Biochemist: How does a nanobody grip an exposed strand edge with basic side chains on one flank and acidic ones on the other? That is the problem posed by the bacterial phosphotransferase system lichenan-specific enzyme IIB component.

The target sequence is: MKILLVCAGGMSTSLVMKKIRAAFGEDEADWSVNADSVENLEQIIDDYDVVLLGPQIGYKKNQLLEMAKEKNKPLDVINSMDYGMGNGINILKQIKKMINK

The starting nanobody is: QVQLQESGGGLVQTGGSLRLSCKASGRTSRISAMAWSRQAPGKQREFVASINVDVGYTYYSGSVKGRFTVSRDNAKETVYLQMNDLKPEDSAVYYCAADEVSYAFGSDDDYDYWGRGTQVTVSS

Folding the sequences together gives this model.
Amino acid sequence: MKILLVCAGGMSTSLVMKKIRAAFGEDEADWSVNADSVENLEQIIDDYDVVLLGPQIGYKKNQLLEMAKEKNKPLDVINSMDYGMGNGINILKQIKKMINK
Amino acid sequence: QVQLQESGGGLVQTGGSLRLSCKASGRTSRISAMAWSRQAPGKQREFVASINVDVGYTYYSGSVKGRFTVSRDNAKETVYLQMNDLKPEDSAVYYCAADEVSYAFGSDDDYDYWGRGTQVTVSS
């Protein structure tokens, strides 16, 4: 699975991404976590399996959801408490629920 | 862990070219990004270029875009920096860096692994 985190830029999202990656077990051994800007999303979404919006851009969910559905890509906003606390285990659980794992 | 070894630095005339290499060794299977940064004496280290190892996207600082090209081999263990049309302001120690996540905003903040650097000197 290739996980895309979409953020507004200028944020230190690398810590949250590293927390998600640290929660990987053997079932996720070949999974990856990348981040990019919302401006690039339509051009790059086909390279990813699941898309998560950072909470700061959660207001864009409705705009982006139709495009993601047309491309058969699950898209949702990261739970804001888990994002703020860096709870990679819970964020990974959210991701697995989005892809039915 | 991951060790990074840069090579290919040296002295070159203005307008010339150099190709830097960075070989990664150790636990390289978890690397999602590799980057080049540089630091001139008395200046802050600055981002130069990066490549997303998972999907192949490349990113460049404005000062090098169109002159420098980052690339990798098929084994994803070696990253190159092709530097063309070199200028005296490109003189610096060039560092290779790697990380387990890829962040597309042209920053070397929070990269976990760093090489020791290779000197590039561009004479006028």

Structural biologist: Every structure and binding outcome here is a prediction from modeled complexes, with nothing measured. Numbering is sequential along each chain, not by antibody convention. At the start, the binder's CDR3 loop pairs backbone to backbone with the target strand at Ala35 and reaches the helix carrying Met17 and Lys18. CDR2 faces target Asn34, Asp36, Ile44 and Asp47, while CDR1 lies beside target Arg21. Each candidate is compared with the best design so far, the reference.

Biochemist: Is Y57F, in CDR2, likely to harm binding?

Structural biologist: Yes, it is predicted to be harmful. Binder Tyr57 rests against target Ile44 and hydrogen-bonds to Asp47. Phenylalanine touches both but lacks the hydroxyl for that bond, which probably explains the loss. The starting design remains the reference.

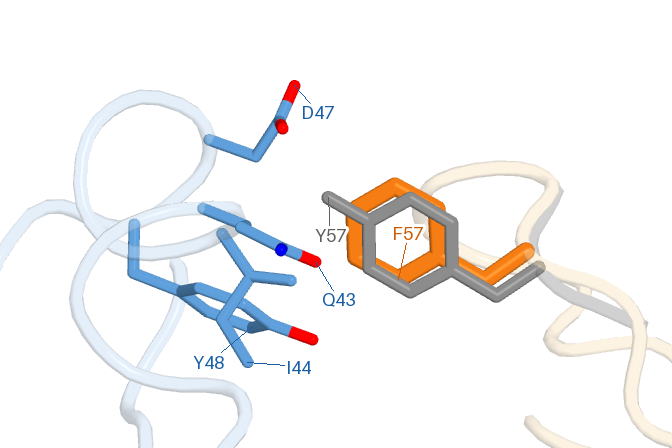
Y57F near target Gln43, Ile44, Asp47 and Tyr48, with the old side chain gray, the new one orange and target residues blue. These views use one predicted model apiece and draw its polar contacts as dashes; only those that persist from model to model count as bonds in the text.

Biochemist: Is Y57H/Y59D bad news for binding?

Structural biologist: Yes, predicted binding suffers. Histidine keeps the contacts with target Ile44 and Asp47, but replacing binder Tyr59 removes a hydrogen bond to target Asp36. The shorter aspartate finds no stable partner and may be repelled by that acid, though either substitution could contribute.

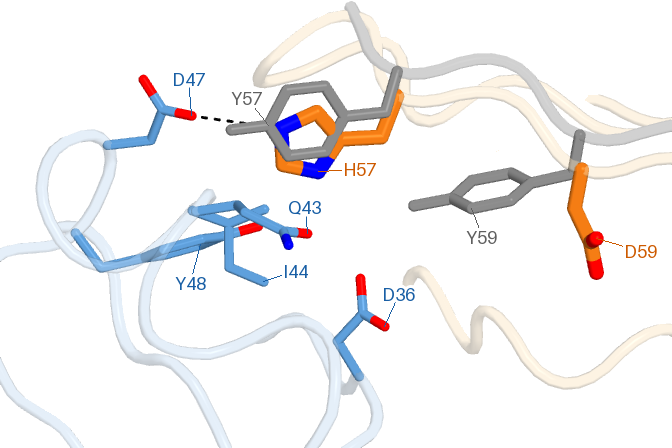
Y57H/Y59D with target Asp36, Ile44 and Asp47.

Biochemist: Does S102A, in CDR3, improve complementarity with the target?

Structural biologist: Yes, modeled binding improves. Binder Ser102 touches target Asn34 and makes a backbone hydrogen bond with Ala35. Alanine keeps that bond and adds another with target Val33, so dropping the hydroxyl may let the backbones pair more closely. The gain comes despite binder Tyr59 and Phe105 losing contacts with target Asp36. This candidate becomes the reference.

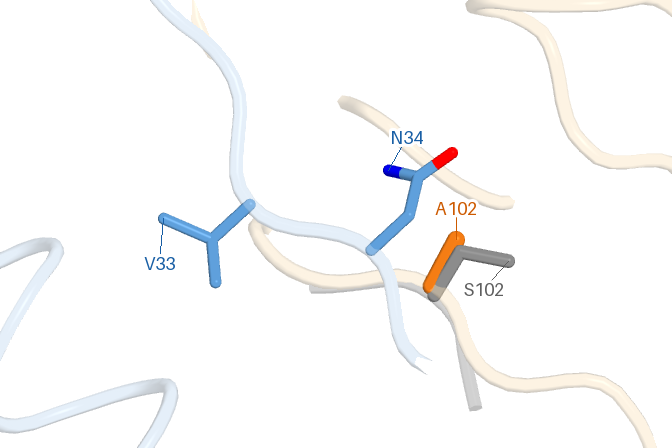
S102A beside target Val33 and Asn34.

Biochemist: Would S29E/R30W, in CDR1, bind any differently from the reference?

Structural biologist: Yes, far more weakly, by prediction. Binder Ser29 only grazes target Arg21, while binder Arg30 lies against it and makes a backbone hydrogen bond despite their like charges. An acid and an aromatic ring might seem suitable partners for arginine, but the candidate cannot be placed reliably, so contacts cannot explain the drop.

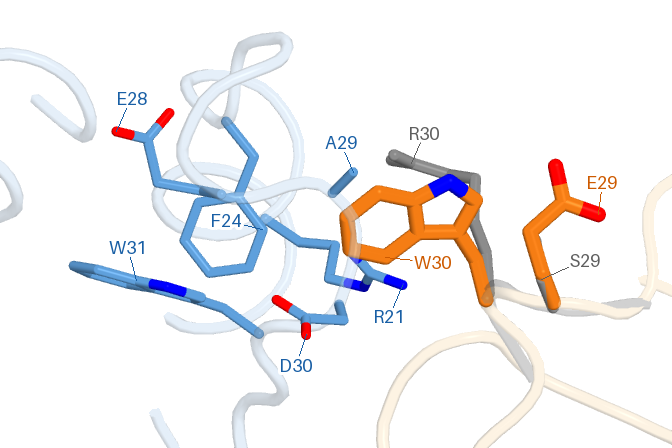
S29E/R30W laid onto the earlier design's pose, near target Arg21, Phe24, Glu28 and Asp30.

Biochemist: Is binding preserved with V101I in CDR3?

Structural biologist: No, it is predicted to fall. Binder Val101 sits against target Met17 and Lys18, and isoleucine also reaches Arg21. However, the backbone bonds from binder Ala102 to target Val33 and from binder Arg30 to target Arg21 disappear. The extra carbon may nudge its neighbors out of position, and valine stays.

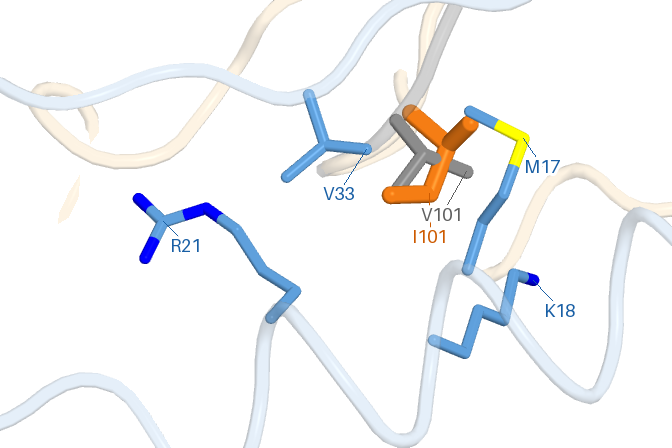
V101I among target Met17, Lys18, Arg21 and Val33.

Biochemist: Is D54N/Y57R, in CDR2, likely to be harmful?

Structural biologist: No, it is predicted to be beneficial. Binder Asn54 hydrogen-bonds to target Asn34 as the aspartate does. Binder Arg57 still lies along target Ile44 but trades tyrosine's bond with Asp47 for a salt bridge with Asp36, and binder Tyr59 regains its bond to that acid. Removing a negative charge and adding a positive one plausibly suits this acidic flank, though their effects cannot be separated. Both join Ala102 in the reference.

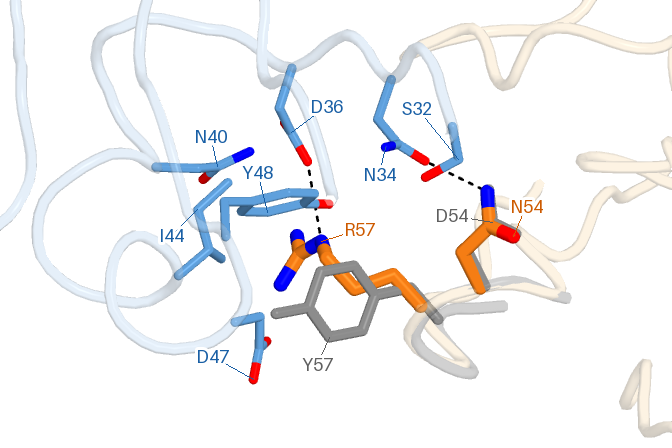
D54N/Y57R with target Asn34, Asp36, Ile44 and Asp47.

Biochemist: Does N54D/A102G spell trouble for binding?

Structural biologist: Yes, computed binding suffers. Binder Asp54 keeps the bond to target Asn34 and adds contacts with Lys2 and Ser32 there. Binder Gly102 preserves the backbone pairing but loses alanine's contact with target Asn34, and binder Arg57 switches from target Asp36 to Asp47. The restored charge or a more flexible loop could be responsible.

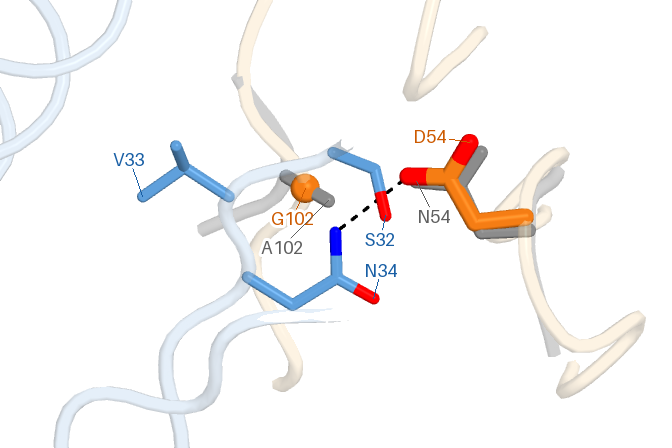
N54D/A102G beside target Ser32, Val33 and Asn34.

Biochemist: Does R57G/Y59L make the surfaces more complementary?

Structural biologist: No, predicted binding worsens. Neither new residue holds a steady contact, so the salt bridge and hydrogen bond to target Asp36 go, along with the packing against Ile44. Binder Asn54 also releases target Asn34. CDR3 picks up contacts elsewhere, but they apparently cannot make up for a loosened CDR2.

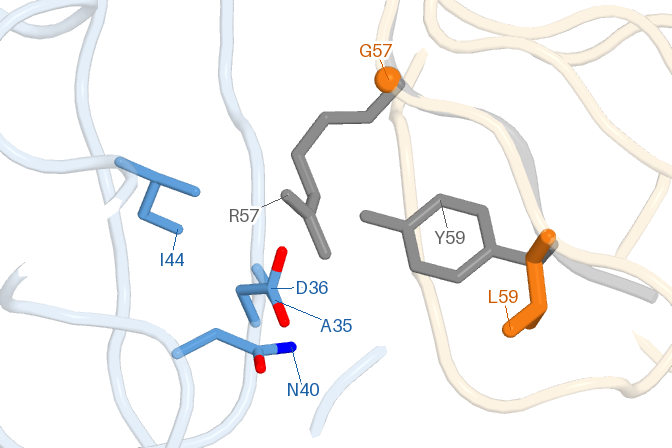
R57G/Y59L near target Asp36, Asn40 and Ile44.

Biochemist: Would V53T/R57Y, both in CDR2, change how the nanobody binds?

Structural biologist: Yes, it is expected to bind much more weakly. Binder position 53 has no lasting target contact with either side chain. Binder Tyr57 touches target Ile44 and Tyr48 and bonds to Asp47, but the Asp36 salt bridge is gone, as is the bond from binder Asn52 to target Asn34. Losing the charge may matter, and polar threonine might also unsettle the loop.

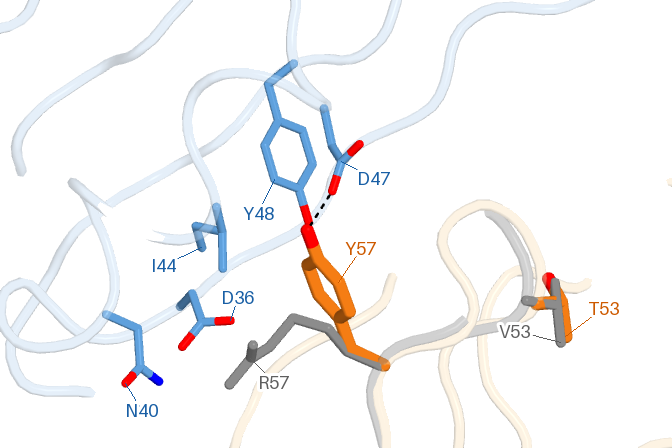
V53T/R57Y with target Asp36, Ile44, Asp47 and Tyr48.

Biochemist: Is binding preserved in the V53L/Y103F candidate?

Structural biologist: Preserved and improved, the predictions say. Binder Leu53, like valine, makes no stable target contact. In CDR3, Phe103 keeps tyrosine's packing against target Ser14 and Met17, and rests against Lys18 instead of hydrogen-bonding to it. A plain ring may suit the lysine's hydrocarbon stretch, or leucine may support CDR2 from within. Both substitutions enter the reference.

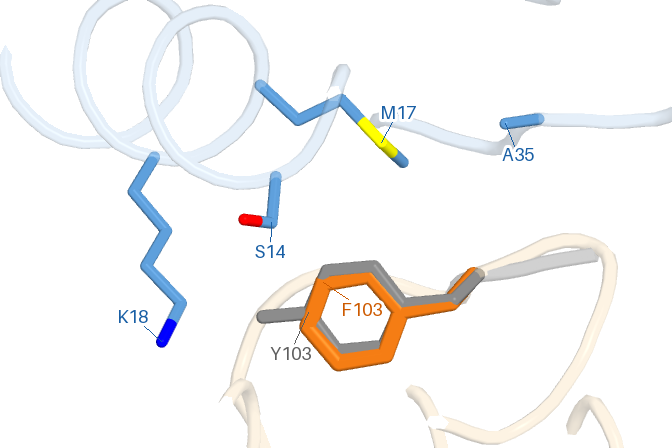
Y103F with target Ser14, Met17, Lys18 and Ala35.

Biochemist: Is Y59R/D99L likely to hurt binding?

Structural biologist: Yes, the predicted harm is large. It removes binder Tyr59's hydrogen bond to target Asp36 and the salt bridge from Asp99, in CDR3, to target Lys18. Leucine cannot replace that charge pairing, but with no dependable pose for the candidate, the cause remains uncertain.

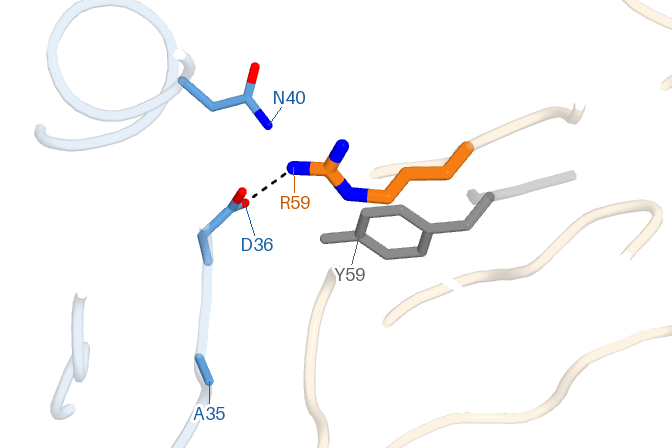
Y59R near target Ala35, Asp36 and Asn40.

Biochemist: Frankly, is R57W/A102V bad news?

Structural biologist: Yes, modeled binding suffers badly. Binder Trp57 meets target Gln43 and Ile44 and bonds to Asp47, but gives up the Asp36 salt bridge. Binder Val102 retains alanine's contacts, though its branched side chain may crowd the strand. Binder Asn54 loses target Asn34 and binder Phe103 loses target Met17, suggesting that both loops shift.

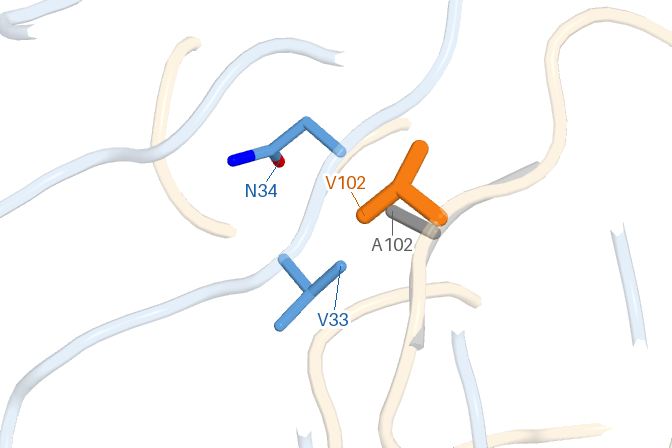
A102V beside target Val33 and Asn34.

Biochemist: Does N54L improve the fit at the interface?

Structural biologist: No, computed binding worsens. Binder Asn54 hydrogen-bonds to target Asn34, whereas leucine merely brushes that residue and target Ser32. The side chains are similar in size, which points to the missing polar group as the likely cause.

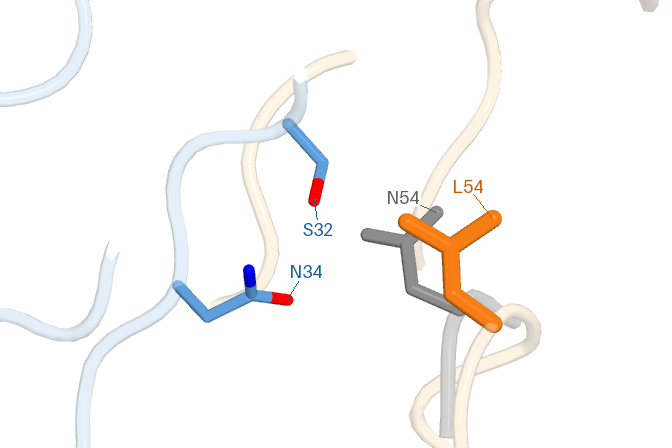
N54L near target Ser32 and Asn34.

Biochemist: Would N52R, in CDR2, bind any differently from the reference?

Structural biologist: Yes, far more weakly in the model. Binder Arg52 forms a salt bridge with target Asp36 and hydrogen bonds to Tyr48 and the Ala35 backbone. Yet target Asn34 loses its hydrogen bonds to both binder positions 52 and 54. The long side chain probably disrupts a compact polar arrangement worth more than the new contacts.

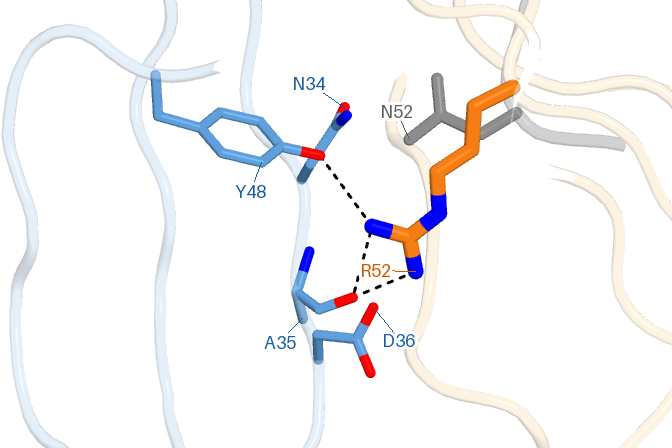
N52R among target Asn34, Ala35, Asp36 and Tyr48.

Biochemist: Does binding hold up with S32Y/R57M?

Structural biologist: No, it is predicted to drop sharply. The binder's Ser32, in CDR1, only skims the target's own Ser32, and tyrosine adds considerable bulk there. Methionine cannot reproduce binder Arg57's salt bridge with target Asp36. Either could matter, but the candidate's placement is too uncertain to tell.

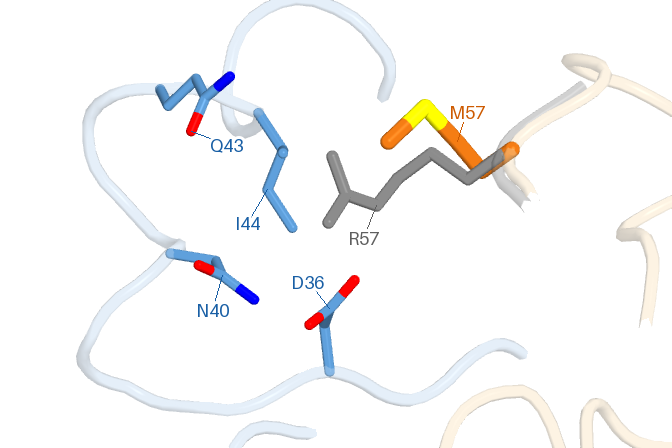
R57M laid onto the earlier design's pose, near target Asp36, Asn40, Gln43 and Ile44.

Biochemist: Is N54Y likely to be harmful to binding?

Structural biologist: Yes, it is predicted to be very harmful. The hydrogen bond from binder Asn54 to target Asn34 vanishes, and tyrosine finds no consistent contact. Its hydroxyl probably sits too far out, on too bulky a ring, to stand in for the short amide. The reference is unchanged.

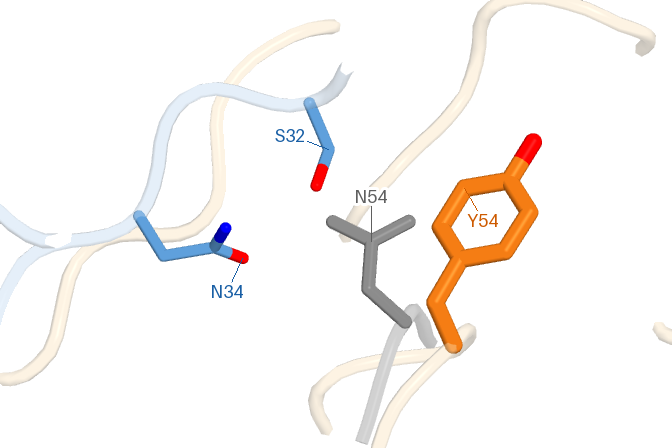
N54Y beside target Ser32 and Asn34.

Biochemist: Which design is best overall?

Structural biologist: The one carrying V53L/D54N/Y57R/S102A/Y103F, which has a confidently modeled interface and is predicted to bind far better than the start.

Its sequence is: QVQLQESGGGLVQTGGSLRLSCKASGRTSRISAMAWSRQAPGKQREFVASINLNVGRTYYSGSVKGRFTVSRDNAKETVYLQMNDLKPEDSAVYYCAADEVAFAFGSDDDYDYWGRGTQVTVSS

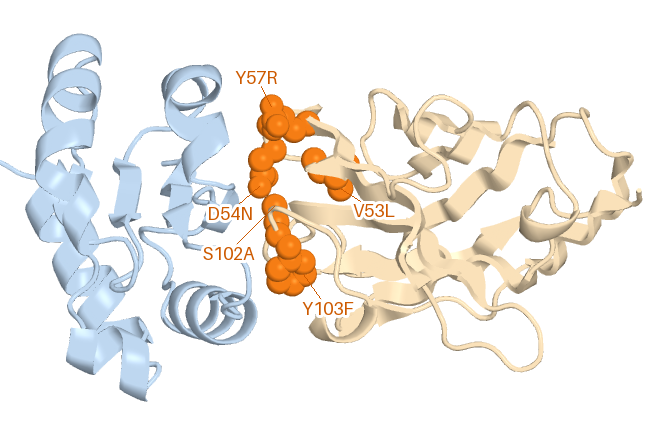
The whole final complex, with the target pale blue, the binder pale orange and side chains that differ from the start as orange spheres.

Biochemist: So what does this target want from a binder?

Structural biologist: The predictions favor a CDR3 that pairs with the backbone of target Val33 and Ala35 through binder Ala102 and Ala104. Alanine at 102 is the only gain traced to a single substitution. Against the helix bearing target Met17 and Lys18, they favor compact Val101 and aromatic Phe103 on the binder, with its Asp99 and Asp112 matching the lysine's charge.

In CDR2, they favor short amides at 52 and 54 to hydrogen-bond with target Asn34, binder Val55 against target Asp47 and Tyr48, and binder Arg57 and Tyr59 to engage target Asp36. Every candidate that replaces Arg57 fares worse, though always alongside another substitution, and binder Leu53 and Phe103 share their credit.

The predictions argue against long or greasy side chains at binder 52 and 54, extra bulk at 101, and stripping target Asp36 or Lys18 of polar partners. Added contacts do not appear to repay breaking the hydrogen bonds along the target's strand.